# Reading a minibinder interface on a MarR-type protein

The binder covers a largely helical surface of an HTH marR-type domain-containing protein from Erythrobacter, where aromatic and aliphatic side chains lie among charged ones. No experiments stand behind what follows: every structure and binding effect is a computational prediction.

Target sequence: MRYFRQTHPGNACFRNDTIVNDLRCFKQFAGAIASTLELPCSLRPEVSILLELFEAEKTGTRLTVSMLGLLDGIAPTTTLRYIELLENYGALMRIPHESDNRMRYVELTPEAKKALEQAIASLVSASSTSFKQTA

Starting binder, 84 residues: QNAAILEGASREELEELARGLSGLFALQFRLLAEILRALPRNRRRNEAVLERNRELLERADRRYRAFRAFRDGDEAAFRRIMAE

This is the structural model for those sequences.
Amino acid sequence: MRYFRQTHPGNACFRNDTIVNDLRCFKQFAGAIASTLELPCSLRPEVSILLELFEAEKTGTRLTVSMLGLLDGIAPTTTLRYIELLENYGALMRIPHESDNRMRYVELTPEAKKALEQAIASLVSASSTSFKQTA
Amino acid sequence: QNAAILEGASREELEELARGLSGLFALQFRLLAEILRALPRNRRRNEAVLERNRELLERADRRYRAFRAFRDGDEAAFRRIMAE
Repeated sequence: MRYFRQTHPGNACFRNDTIVNDLRCFKQFAGAIASTLELPCSLRPEVSILLELFEAEKTGTRLTVSMLGLLDGIAPTTTLRYIELLENYGALMRIPHESDNRMRYVELTPEAKKALEQAIASLVSASSTSFKQTA
Repeated sequence: QNAAILEGASREELEELARGLSGLFALQFRLLAEILRALPRNRRRNEAVLERNRELLERADRRYRAFRAFRDGDEAAFRRIMAE
């Protein structure tokens, strides 16, 4: 009987995932600057793609190459080019669609998912303001 | 919602934050740098990319601090950073 969850899951604090909120705050910050200064875009294509894939992962949504081609401020041909670039870096992979072999899902690699979590946490950390050099 | 901090910021403060399109992208490249540094595949290639962009990474500090003040809803800190 306790085996259907209550109508509300009961982990309300989990609904306020700090990582997702920080990601959304970062997008708002960049968007407000770009809008006020009338810049043509608020996010680099690489960043826009990675953050959309990260948010999709956290919300249980799968994205296709075509869906990513609809991102604001990025032409579909530009989106495909950056998907290929990010795949070459090892940040994402394209997965064949089971119903339509011309469609591909795009998903973060496990390494990139972990790296994004660390990078977003680093952006908002109070412990350091210094800019890191490469090791 | 932290949009109120930016609604109170002058155009001049926002222009200083964004100082050229490259300044806004420097902040974003900081995020990319953390990701590229952590990816084990193509580590040498990724580190070469970061080295070529070292100057861009170094310019992001003020924007980084301003973003943290905005994220925290700390209007006093945001205005102090923008007054620098």

At the outset, the binder's second helix runs from target T36 and L37, past F26 and R44, toward A115 and Y89. Its third helix lies against target C25, F29, L123 and V124. Each mutant carries one substitution and is compared with the current lead, the best design so far, which is initially the starting binder.

## 1. A26L

A26L is predicted to bind more weakly than the current lead. Binder A26, in helix 2, has no consistent contact with the target. Leucine adds hydrophobic bulk, but the mutant cannot be placed with confidence, so the contacts leave the loss unexplained.

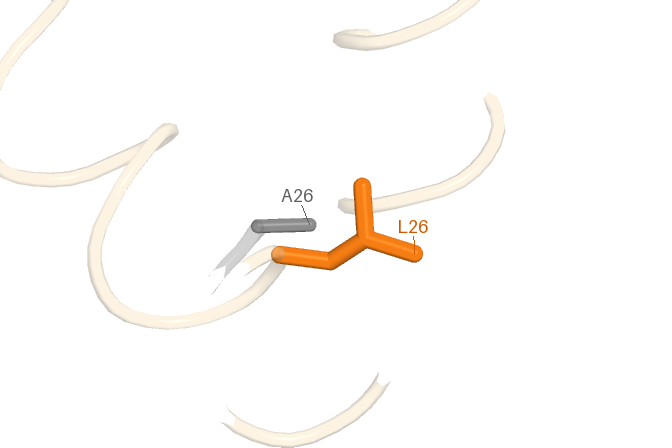
A26L, with the old side chain gray and the new one orange; target residues, blue in these close-ups, are too distant to appear here. Throughout, dashed lines are the polar contacts of just the one model drawn; a bond that most other predictions lack is treated as absent in the text.

## 2. R37S

The R37S form is expected to grip the target less tightly. Binder R37, also in helix 2, makes no lasting target contact, and the mutant's position is uncertain. Serine removes a positive charge and favors helices less than arginine does, though neither is an established cause.

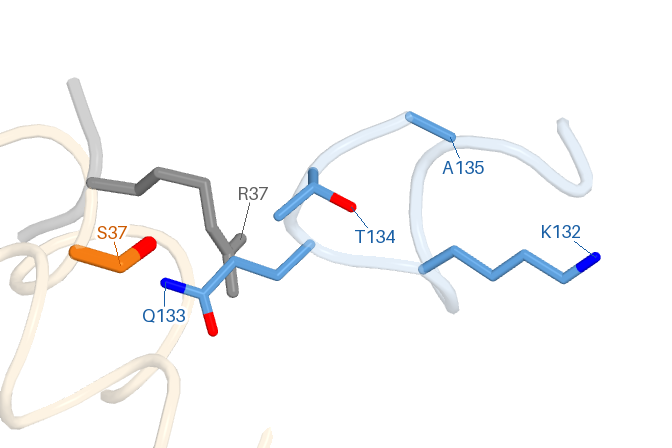
R37S with target K132, Q133, T134 and A135.

## 3. L27F

Predicted binding strength for L27F seems lower than for the current lead. Binder L27 rests on target F26 and F29 from helix 2, and no reliable arrangement emerges with phenylalanine. The substitution stays hydrophobic, but a rigid ring may fit poorly in space that suits a branched side chain.

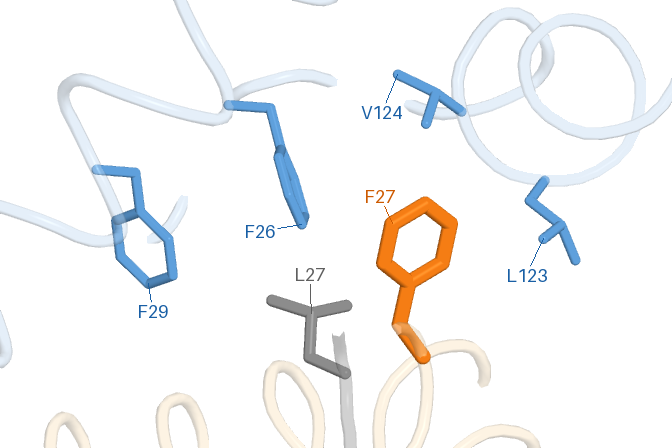
L27F with target F26, F29, L123 and V124.

## 4. R71S

With R71S, the modelled binder holds the target more loosely. Binder R71, in helix 3, forms a salt bridge with target D22 and lies against C25 and V124. The mutant has no well-defined placement, perhaps because serine offers neither arginine's reach nor its charge.

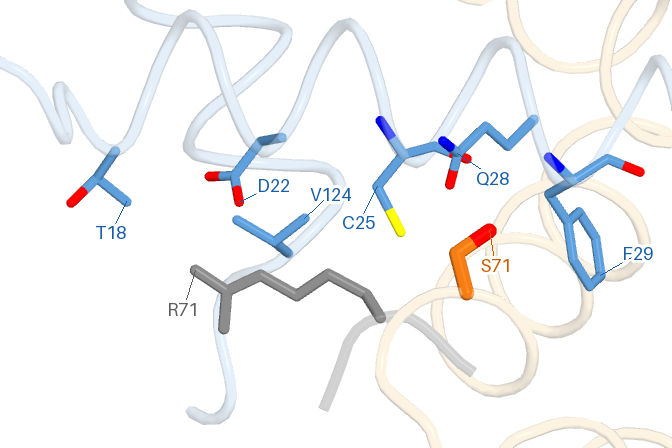
R71S, overlaid on the earlier pose, with target D22, C25 and V124.

## 5. L24V

Against the current lead, L24V is computed to be weaker. Binder L24, in helix 2, only grazes target A30, I33, L39, C41 and S42, and the mutant's binding mode is unresolved. Valine is shorter and less comfortable in a helix, which may matter more than such faint contacts suggest.

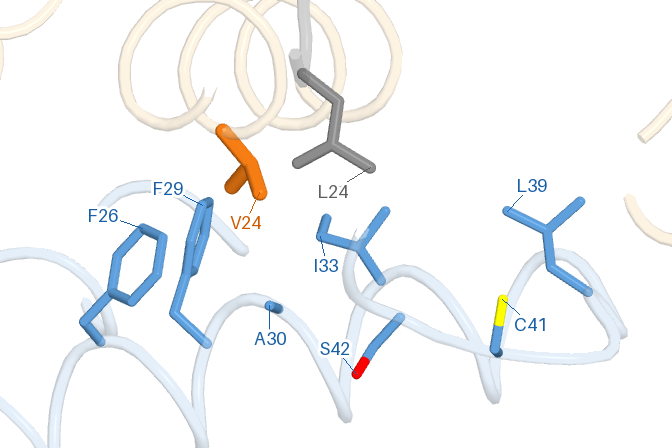
L24V with target A30, I33, L39, C41 and S42.

## 6. R68M

The R68M form has a looser predicted grip. From helix 3, binder R68 leans on target L123 and V124 and hydrogen-bonds to the backbone of S125. Methionine is long and flexible but lacks arginine's hydrogen-bond donors, a possible reason why no convincing complex results.

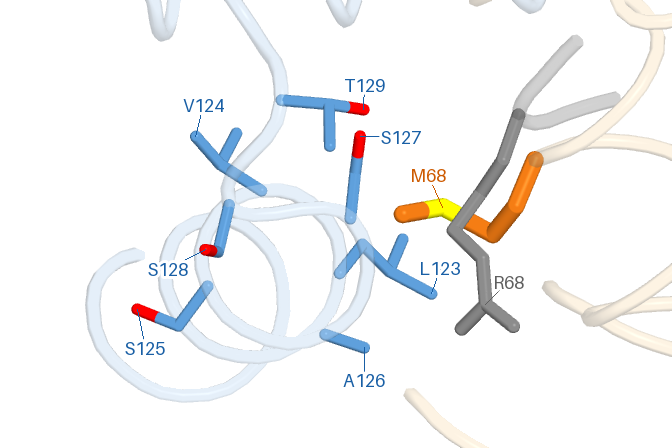
R68M with target L123, V124 and S125.

## 7. L57M

Computed binding strength appears lower for L57M than for the current lead. Binder L57 sits in helix 3 without a persistent target contact, and the mutant docks with little certainty. The contacts do not explain this result.

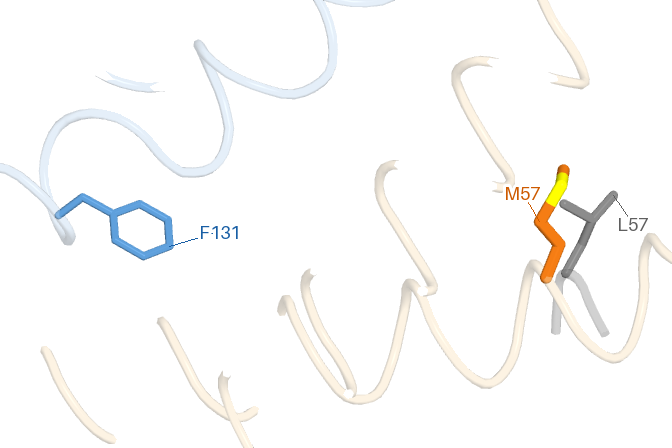
L57M with target F131.

## 8. R11Q

R11Q is predicted to loosen binding. Near the start of helix 2, binder R11 hydrogen-bonds to the backbone of target T36 and rests against L37. The mutant yields no trustworthy geometry. Glutamine can donate hydrogen bonds too, but may be too short to serve at this edge of the interface.

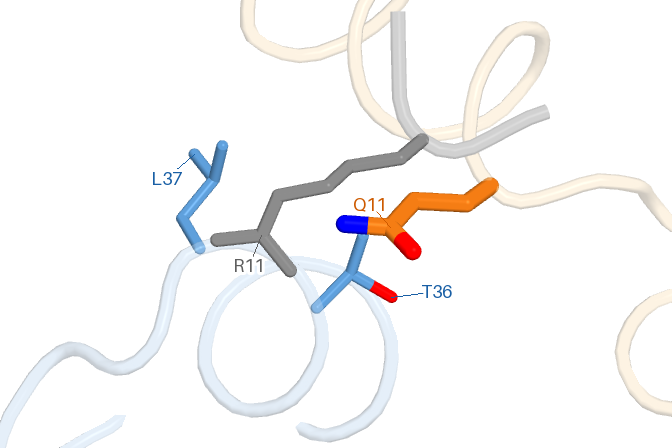
R11Q with target T36 and L37.

## 9. R71T

R71T comes out weaker than the current lead in the predictions, with no dependable placement. Like serine, threonine is short and neutral, so it probably cannot replace the arginine's contacts with target D22, C25 and V124.

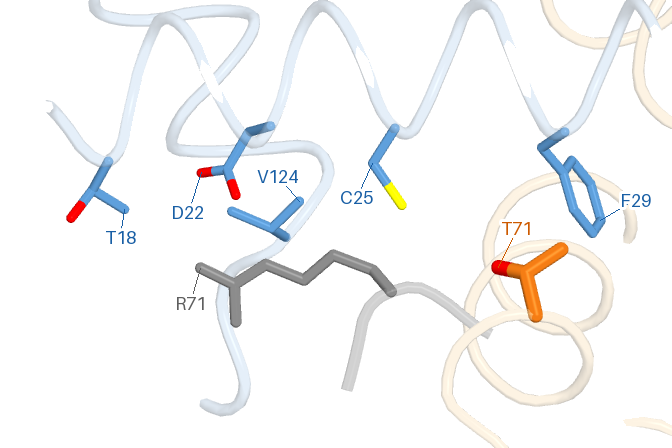
R71T, overlaid on the earlier pose, with target D22, C25 and V124.

## 10. R71Y

The R71Y form is modelled as gripping less tightly, and its orientation is uncertain. Tyrosine offers plenty of surface for target C25 and V124, but it is rigid and uncharged. Bulk alone apparently does not stand in for arginine.

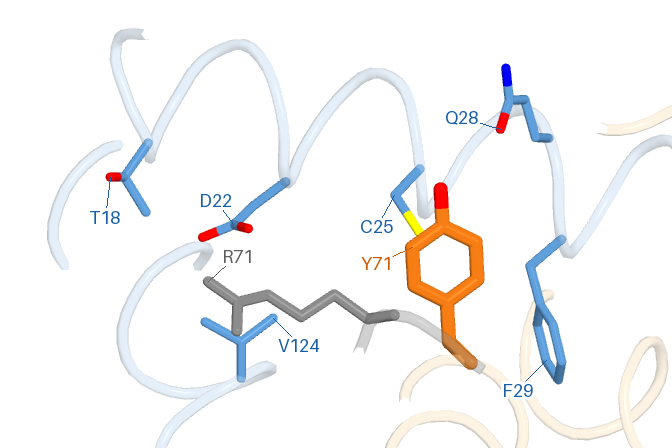
R71Y, overlaid on the earlier pose, with target D22, C25 and V124.

## 11. R68A

Expected binding strength for R68A falls below that of the current lead, and the complex is poorly defined. Alanine gives up both the length that reaches target L123 and V124 and the group that can bond to the S125 backbone. Together with R68M, this suggests that arginine's polar tip is useful here.

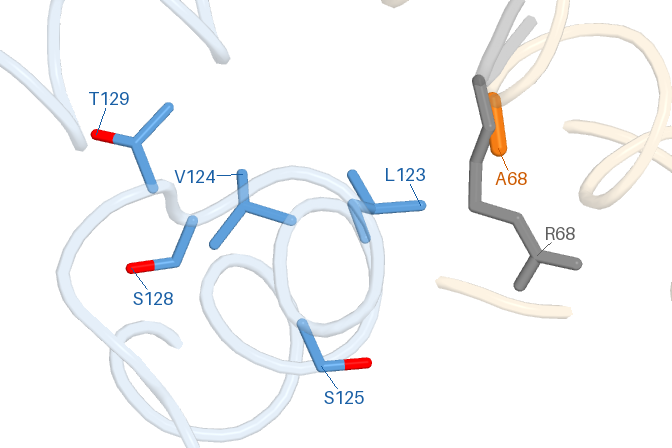
R68A with target L123, V124 and S125.

## 12. L39N

With L39N, the binder is predicted to hold the target more tightly. Binder L39, in the loop after helix 2, sits against target Y89, A91, E111 and A112, whereas N39 keeps no regular target contact.

The whole binder shifts. Its L6 gains target I33, its S22 gains R44, and its F25 trades R44 for L123. Binder Q28 leaves target F26, and binder L32 leaves V47. Asparagine suits an exposed loop, and removing the leucine may free the binder to settle into a better position. L39N is carried forward as the current lead.

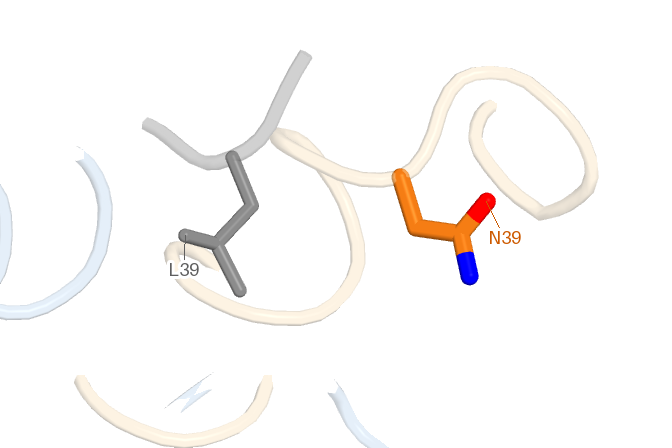
L39N, with the old binder overlaid on the new pose and no target residue near enough to draw.

## 13. A26L

Compared with the current lead, which now carries N39, A26L is stronger in the predictions. Binder A26 has no stable contact, but L26 reaches target E46 and V47. The binder moves again, bringing its F25 and F29 onto target L116 and its L32 onto A119.

This same substitution lowered predicted binding in mutant 1. The backgrounds differ only at position 39, so the earlier shift probably gives leucine a surface to cover. A substitution's value depends on its context. The current lead now carries L39N and A26L.

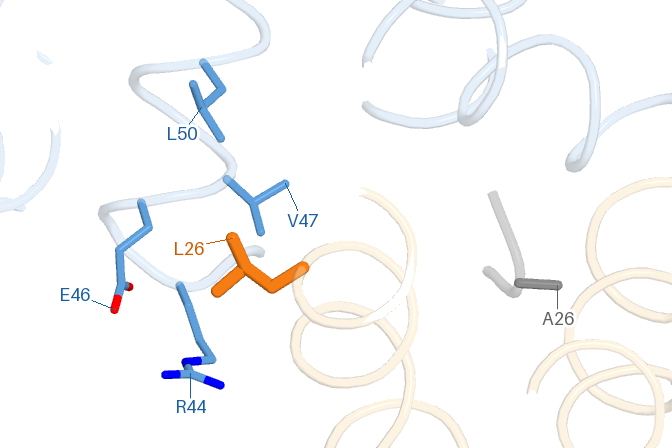
A26L, with the old binder overlaid on the new pose, beside target R44, E46, V47 and L50.

## 14. R71L

The R71L form is expected to grip far less tightly. In the current lead, binder R71 touches target C25 and V124, and no longer forms the D22 salt bridge. L71 keeps only C25. Nearby, binder Y64 loses target S122, and binder R68 loses both its packing and its backbone hydrogen bond with L123.

The salt bridge therefore cannot be the whole story. Arginine's long, flexible side chain may help seat this stretch of helix 3.

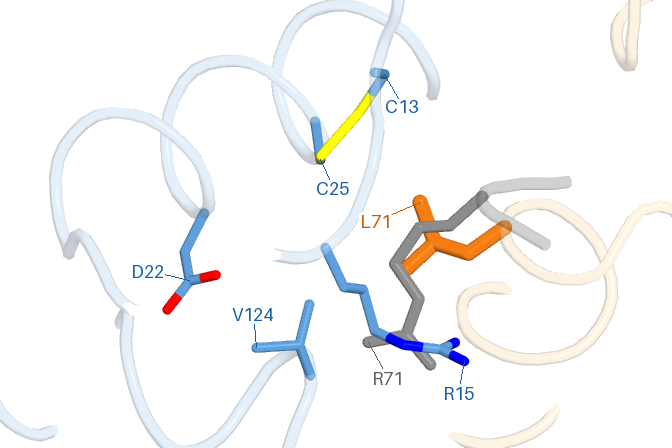
R71L with target D22, C25 and V124.

## 15. F67L

Predicted binding strength for F67L is far below that of the current lead. Binder F67, in helix 3, nestles among target C25, F26, F29 and L123. The mutant finds no clear position, plausibly because leucine cannot fill the space or meet the target's rings as phenylalanine does.

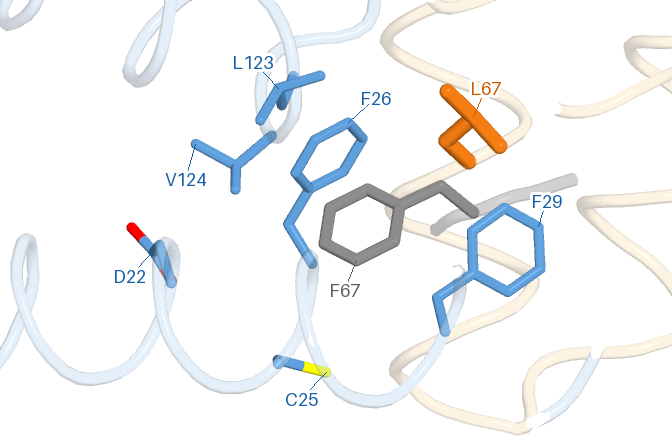
F67L, overlaid on the earlier pose, with target C25, F26, F29 and L123.

## 16. F67I

F67I leaves modelled binding much looser, again without a reliable placement. Isoleucine is hydrophobic but, like leucine, lacks a broad, flat face to lay against target C25, F26, F29 and L123. Both results point to a need for the ring's size and shape.

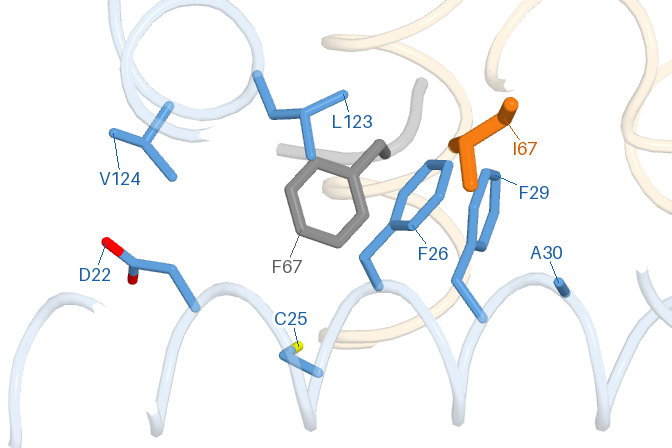
F67I, overlaid on the earlier pose, with target C25, F26, F29 and L123.

## 17. F70L

Against the current lead, F70L is computed to be far weaker. One helical turn beyond F67, binder F70 covers target C25, Q28, F29 and A32. The mutant's arrangement is unresolved, and leucine is probably too small to span this patch.

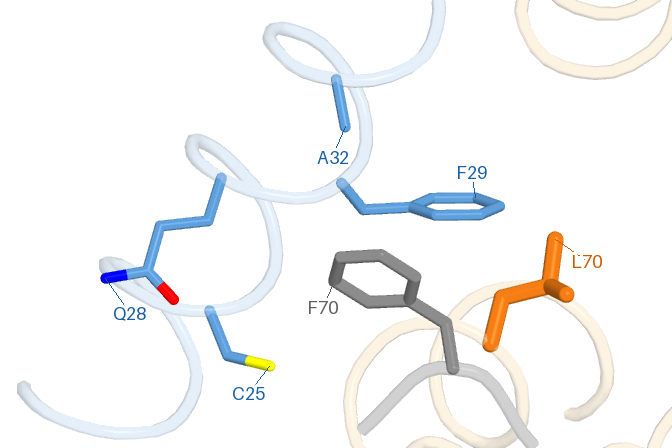
F70L, overlaid on the earlier pose, with target C25, Q28, F29 and A32.

## 18. R71E

The R71E form has a much weaker predicted grip and no credible docking position. Glutamate shortens the side chain that meets target C25 and V124, and puts a negative charge near D22. Repulsion may contribute, although neutral replacements also fare worse than arginine.

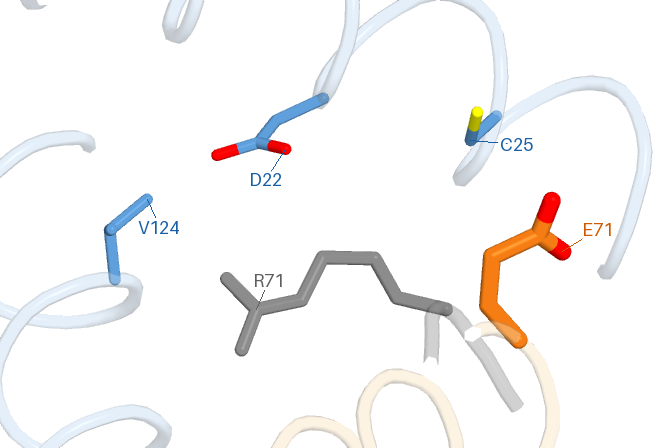
R71E, shown with target D22, C25 and V124.

## 19. L36A

Predicted binding strength for L36A seems higher than for the current lead. Late in helix 2, binder L36 lies on target K114 and A115, while A36 touches E111 instead. A small, helix-friendly side chain may sit more easily at this charged rim, though the contacts alone do not settle the reason. L36A is kept.

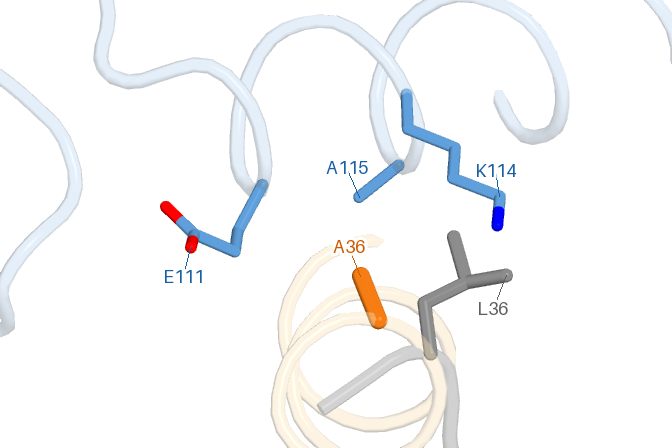
L36A with target E111, K114 and A115.

## The resulting design

The best design overall combines L39N, A26L and L36A. It is predicted to bind far better than the starting binder, and its interface is modelled with confidence.

Final binder: QNAAILEGASREELEELARGLSGLFLLQFRLLAEIARANPRNRRRNEAVLERNRELLERADRRYRAFRAFRDGDEAAFRRIMAE

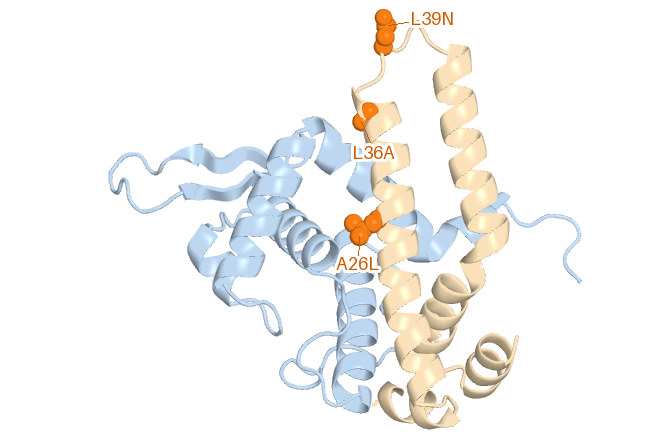
The final complex, with the target pale blue, the binder pale orange and the side chains that differ from the start as orange spheres.

## What this target wants from a binder

The predictions favor hydrophobic coverage of two neighboring patches. On one, binder F67 and F70 lay aromatic rings over target C25 and F29. On the other, binder F25 and F29 reach target L116 and its neighbors, while L26 covers V47. These helix 2 rings appear central, although no mutant tests them. Binder L6, L14 and L17 extend the coverage along target I33 and nearby residues.

At the edges, the predictions favor arginine at binder positions 11, 37, 68 and 71, though the first three were tested only in the starting pose. In the final model, binder R11, R37 and R68 hydrogen-bond to the target backbone at L37, at Y89 and G90, and at L123 respectively, while R71 rests on C25. A small side chain is preferred at 36 and polar asparagine at 39, and leucine at 26 helps only once N39 is present.

The modelled results argue against replacing the rings at 67 and 70 with smaller aliphatic groups, exchanging the arginine at 71, or, in the starting pose, enlarging L27 to phenylalanine. They also warn against maximizing contacts residue by residue, since giving up those of binder L39 improves the predicted interface as a whole.